# Tuning a minibinder against a decapod C-type lectin domain

The starting design is a 67-residue minibinder that rests an N-terminal loop and two helices against its target, a C-type lectin domain-containing protein from Decapoda. All structures and binding effects here come from computation, with none measured in an experiment.

Target sequence: MNGSSGYLLILVLFVASAGKCQSQDAYQPQYHCPPNFIRLGNSCYYFSTDMNSWHSAHFACRALNSQLAALETLWEDQTLRNYMNKPQFAPLNRWVGGIYNWSRRQWTWGSSASDMSYSGFLTPQFPRSSRWHCLFLSPVINYRWNHDLCTQFMHYLCEAPLIRIPDPNEIVVAVNTNL

Starting binder sequence: KKKARQFSLEEMRELRKAHEKLEKEKAAVLAKDGKSKKGKKEAAKIEEKIDKLFAPHDKAMEEIQEE

A model of the two together, with the target as the first chain:
């Protein structure tokens, strides 16, 4: 009954050919981060090596085509906390984009002026004075949210969106039309 | 777009240093004469100096909030 041996050889060859057909013929969308940004989840983050006031950090992030990070969900907050808790990293205070808006008496994301629906404070917090207070991640309280005078010097965290890598077919068509 | 003033590290360090000095002066006045009318008036004058010290920074923060 040698037909099973011949069929096995034929089946192996067809499977190998089918394997070649399933090799990467279909484009899968790919994303990357800007230089010096790290992808965490669905966003790109720059962990500064320098310290600044919140105001100066705001413009430093904008110079990188980004903004001070807005932590809009528990998942984003937790993802950053887990990353910063890795043992190779020094425990550093880091500015994020939150500012206390005195006319609205609430925390807002300063770069977009949007309200905060998610709060990462352990307990409700608001400043007791008319001085500007800004939001930072505090390693002393396990990178939960805290606030201080915006003039304090801290490291800071910028956020930028993922950059889509163009489909290779789109690139070839554009080059041919220009040539 | 908006030309919110930017501050050098040196400017910010000088602001922080001057603020710390004024807060110490205010605390000393309040510790010595904090319940008296004279001591409260002195503390209020120091607070006015602190307000003036912060005025350029506070304006720049307002400008960021407007954008």

The binder's loop runs past target His55, Ser56 and Phe59. Its first helix leans on the target loop carrying Thr151, Gln152 and Phe153. Its second helix offers acidic side chains to target Arg131, then sets binder Met61 and Ile64 against a largely aromatic target surface that includes Trp54, His55 and Trp132. Each variant is made from, and compared with, the best design so far, called the working design.

## p.Arg5Gln and p.Asp58Val

Binder Arg5, in the opening loop, makes a backbone hydrogen bond to target His55, while Asp58 in the second helix lies against target Trp132. The predicted effect of replacing both is strongly negative.

The variant cannot be placed reliably on the target. Valine removes a charge and is a poor helix former, which may matter, but the two mutations cannot be judged separately.

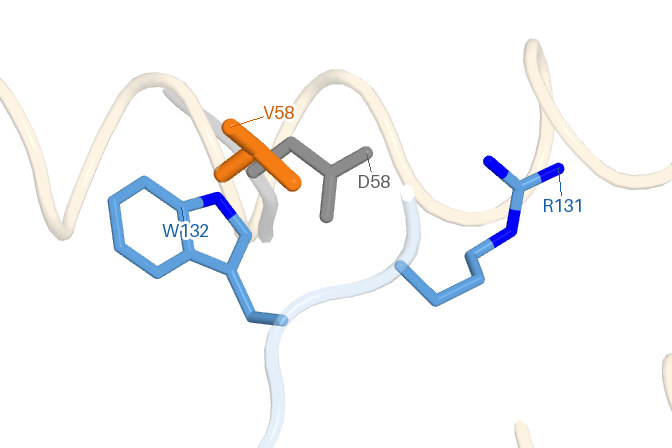
Binder p.Asp58Val near target Arg131 and Trp132, with the variant laid onto the earlier pose, the old side chain in gray, the new in orange and target residues in blue. Each close-up shows one of several predicted models, with close polar atoms joined by dashes; the text follows the consensus of the predictions, so the two can differ.

## p.Arg16Gln and p.Glu67Asp

In the binder's first helix, Arg16 hydrogen-bonds to target Gln152 and touches Phe153. The binder's last residue, Glu67, only grazes target Ser111. With both mutations, predicted binding is about the same, and the working design stays.

Gln16 keeps the Phe153 contact and hydrogen-bonds to the backbone of target Thr151, plausibly trading one polar interaction for another. Asp67 finds no lasting partner.

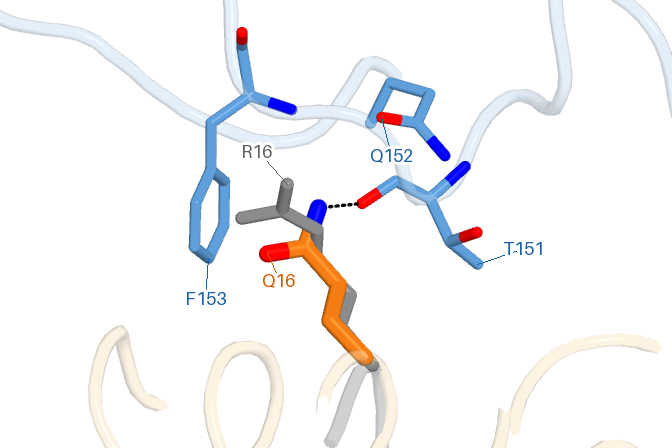
Binder p.Arg16Gln beside target Thr151, Gln152 and Phe153.

## p.Arg16Met and p.Ile64Leu

This variant again replaces binder Arg16, beside target Gln152 and Phe153, along with second-helix Ile64, which contacts target Trp54, His55, His58 and Phe59. The computed effect is roughly neutral, and neither mutation is kept.

Met16 lies against target Thr151 and Gln152, Leu64 retains only Trp54 and His58, and binder Gln65 loses its hydrogen bond to target Asn101. The contacts do not show why these losses cost so little.

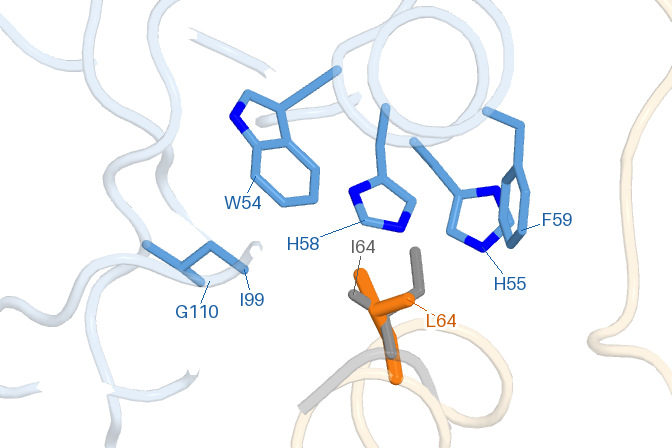
Binder p.Ile64Leu among target Trp54, His55, His58, Phe59, Ile99 and Gly110.

## p.His57Tyr and p.Asp58Thr

These neighbors in the binder's second helix touch different target residues: His57 meets Thr151, and Asp58 meets Trp132. The modelled interface deteriorates sharply when both change.

The binder adopts a different pose, with Tyr57 against target His55 and Thr58 hydrogen-bonding to that histidine while touching Trp132. The new contacts apparently fail to make up for the original arrangement, and the starting design remains in place.

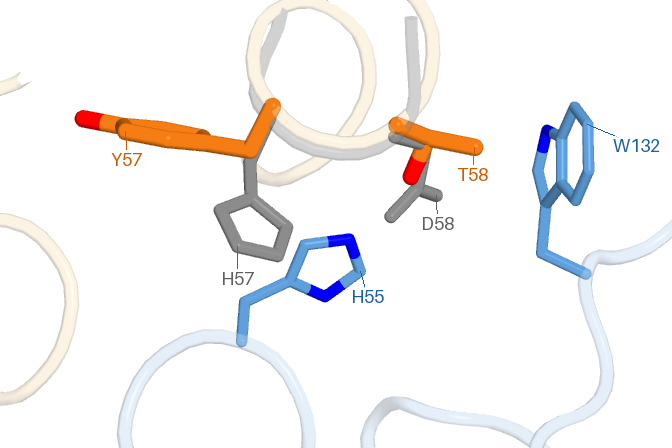
Binder p.His57Tyr and p.Asp58Thr near target His55 and Trp132, with the old binder laid onto the new pose.

## p.Phe54Met

Binder Phe54, in the second helix, rests its ring against target Arg131 and Thr151. With methionine here, the variant is predicted to bind more tightly and becomes the working design.

Met54 only brushes those residues, and contacts from binder Ala4 to target Phe59 and binder Leu15 to target Thr151 disappear. A flexible side chain may let the helix settle more comfortably, though the contacts alone do not explain the gain.

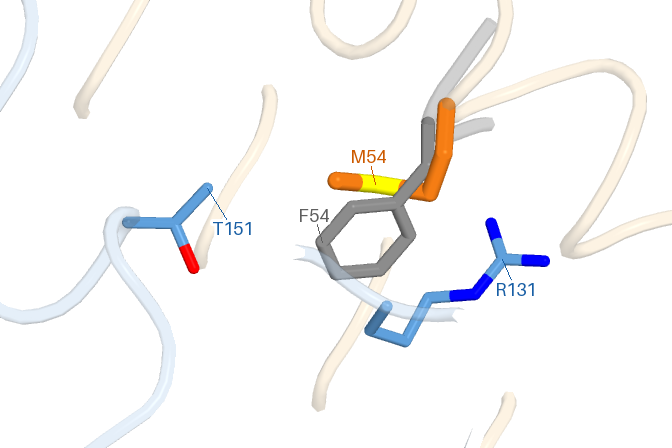
Binder p.Phe54Met beside target Arg131 and Thr151.

## p.Met54Gly and p.Asp58Glu

Binder Met54 lightly touches target Arg131 and Thr151. Binder Asp58 now forms a salt bridge with Arg131, and meets target Trp132 through both packing and a backbone hydrogen bond. Changing the pair is computed to be highly unfavorable.

No dependable pose emerges. Glycine could loosen the helix, and glutamate, despite keeping the charge, could be too long for the site.

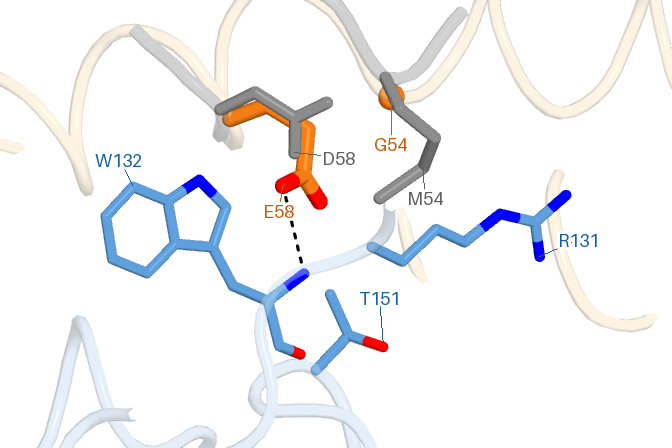
Binder p.Met54Gly and p.Asp58Glu with target Arg131, Trp132 and Thr151.

## p.Arg13Lys

Arg13, in the binder's first helix, leans on target Phe153. Lysine leaves predicted binding essentially unchanged and is not adopted.

Lys13 touches the same ring, suggesting that either long, positively charged side chain can serve.

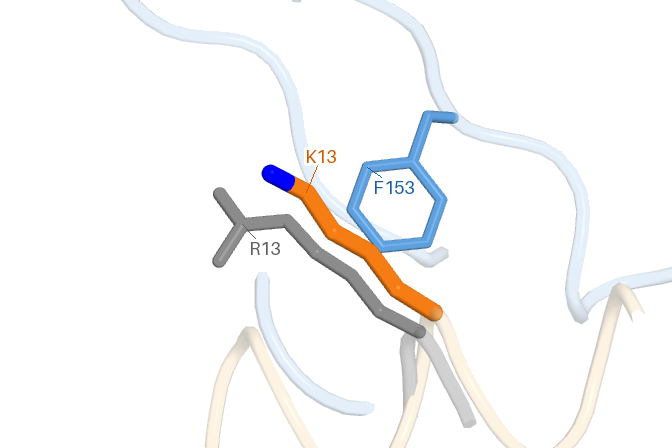
Binder p.Arg13Lys next to target Phe153.

## p.Arg16Leu

In the working design, binder Arg16 also rests on target Phe153. The predicted effect of leucine here is negative.

Leu16 contacts target Thr151, Gln152 and Phe153, and binder Ala4 regains target Phe59, so more contacts need not mean a better prediction. Since glutamine and methionine are tolerated in earlier paired variants, this site may prefer a flexible, unbranched side chain.

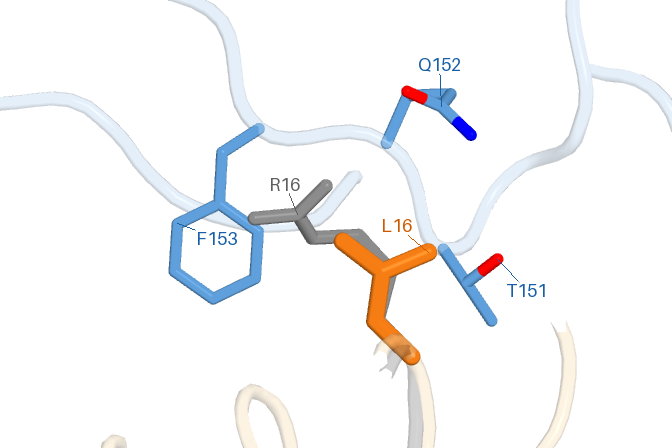
Binder p.Arg16Leu beside target Thr151, Gln152 and Phe153.

## p.Ile50Tyr

Ile50, in the binder's second helix, scarcely reaches target Arg131. The tyrosine variant is predicted to bind more weakly.

Tyr50 lies against Arg131, which gains a salt bridge to binder Glu47 and loses the one to Asp58. Binder Ala4 also touches target Phe59 again. The ring may draw the arginine away from a more useful partner.

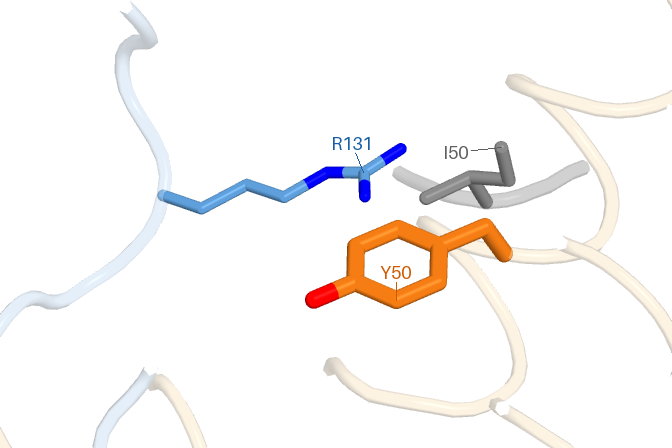
Binder p.Ile50Tyr next to target Arg131.

## p.Leu9Ile and p.Met61Gln

Binder Leu9, in the first helix, touches target Phe153, while Met61 nestles among target Trp54, Ile99, Trp132 and Cys150. Together, the mutations have a large negative predicted effect.

The variant has no well-defined placement. Putting a polar amide into the hydrophobic site of Met61 is a likely cause, although a contribution from Ile9 cannot be excluded.

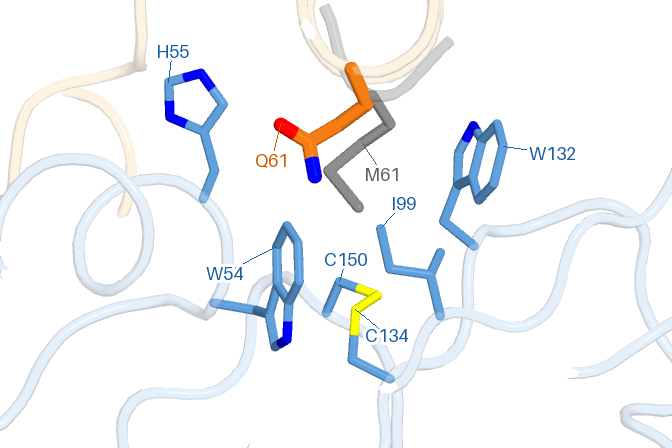
Binder p.Met61Gln, laid onto the earlier pose, among target Trp54, His55, Ile99, Trp132, Cys134 and Cys150.

## p.Arg5Asn and p.Phe7Met

Both of these binder loop residues engage target His55, Arg5 through a backbone hydrogen bond and Phe7 through packing. Modelled binding holds about level, and the pair is not carried forward.

Asn5 and Met7 only skim His55, Met7 also grazes target Ser56, and binder Met61 loses target Ile99. The loop seems fairly forgiving at these positions.

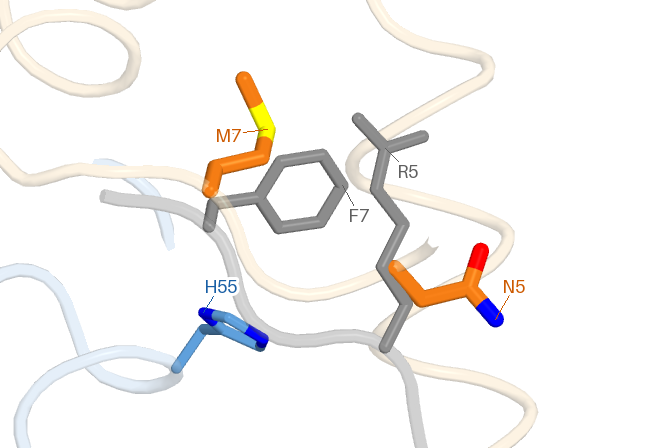
Binder p.Arg5Asn and p.Phe7Met around target His55.

## p.Phe7Tyr and p.Arg13Leu

Binder Phe7 sits against target His55, and binder Arg13 against target Phe153. This combination is computed to be unfavorable.

Both replacements keep their partners, and binder Met12 gains a contact with target Ser53, so the contacts offer no clear explanation. Either the added hydroxyl or the lost charge could be responsible.

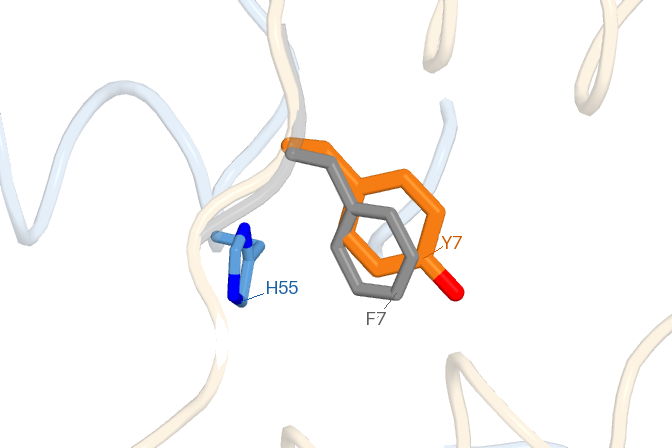
Binder p.Phe7Tyr beside target His55.

## p.Gln6Asn and p.Arg16Gly

Gln6 in the binder's loop touches target Phe59, and binder Arg16 touches target Phe153. With both shortened, the variant is predicted to bind far more weakly.

Asn6 still reaches Phe59, but Gly16 has no stable contact with the target. A salt bridge forms between binder Glu47 and target Arg131. Glycine is the likelier culprit, since it removes packing and can destabilize a helix, but it is not tested alone.

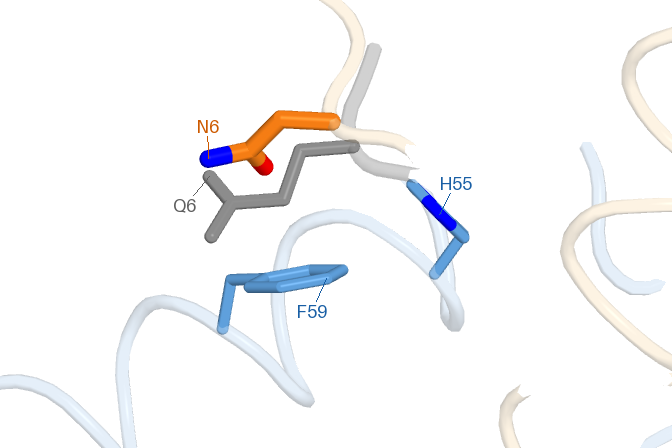
Binder p.Gln6Asn near target His55 and Phe59.

## p.Gln6Glu and p.Phe7Leu

Binder Gln6 and Phe7 lie against target Phe59 and His55, respectively. The modelled interface improves with these mutations, and both join Met54 in the working design.

Glu6 keeps Phe59, while Leu7 touches His55 and adds a backbone hydrogen bond to it. Binder His57 gains target Trp132, though binder Met61 loses Ile99 and Ile64 loses His55. The loop may fit more closely around His55, but neither mutation can take sole credit.

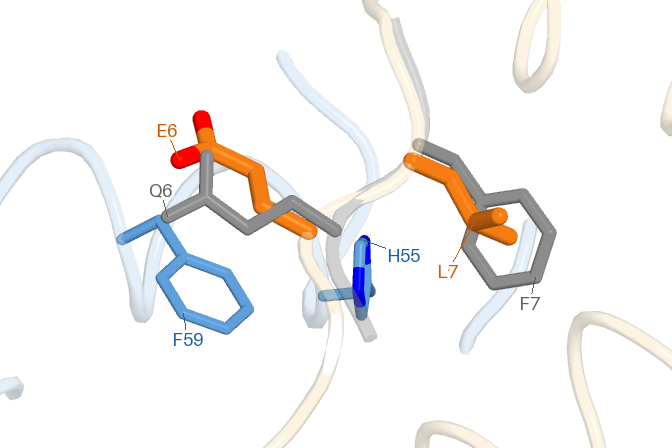
Binder p.Gln6Glu and p.Phe7Leu with target His55 and Phe59.

## p.His57Phe and p.Ala60Ser

In the binder's second helix, His57 now contacts target Trp132 and Thr151, while Ala60 just brushes target His55. The predicted effect is positive, and both mutations are kept.

Phe57 spans target His55, Trp132, Cys150 and Thr151, and Ser60 hydrogen-bonds to His55. Binder Met12 and Met61 also gain contact with His55, and Ile64 with target Phe59, while Leu7 loses its backbone hydrogen bond. A nonpolar ring and a small hydroxyl may together suit this aromatic but partly polar surface.

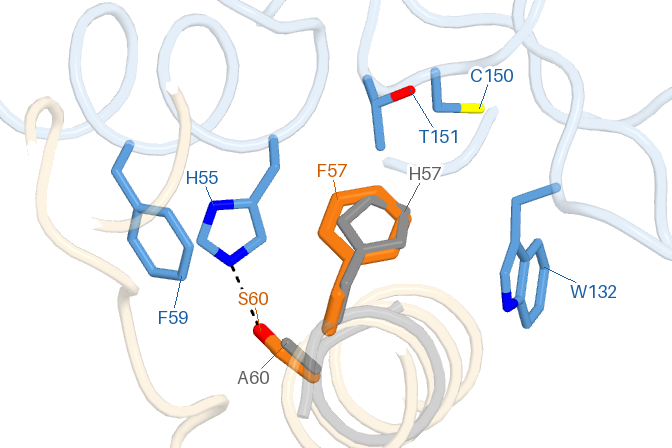
Binder p.His57Phe and p.Ala60Ser among target His55, Phe59, Trp132, Cys150 and Thr151.

## The final design

The best design carries p.Gln6Glu, p.Phe7Leu, p.Phe54Met, p.His57Phe and p.Ala60Ser. It is predicted to bind far more tightly than the starting design, with a confidently modelled interface.

Final binder sequence: KKKARELSLEEMRELRKAHEKLEKEKAAVLAKDGKSKKGKKEAAKIEEKIDKLMAPFDKSMEEIQEE

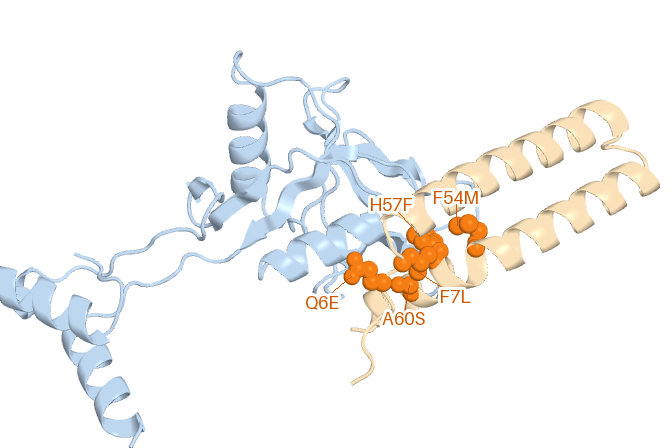
The final complex, with the target in pale blue, the binder in pale orange and side chains that differ from the start as orange spheres.

## What this target wants from a binder

The predictions favor hydrophobic side chains at binder positions 57, 61 and 64, covering the target surface around Trp54, His55, Phe59 and Trp132. Target His55 is a hub, met by the binder's loop and both helices. The favored design gives it a small hydrogen-bonding partner at position 60, with Glu6 and Leu7 alongside.

Target Arg131 is paired with the binder's acidic Glu47, Asp51 and Asp58. Nearby, the predictions prefer methionine to phenylalanine at binder position 54, and isoleucine to tyrosine at 50. Against target Phe153, they favor long, flexible side chains such as binder Met12, Arg13 and Arg16.

The predictions argue against leucine at binder position 16. They also suggest avoiding glycine in the helices, a polar residue at 61 and replacement of Asp58, although those warnings rest on paired mutations.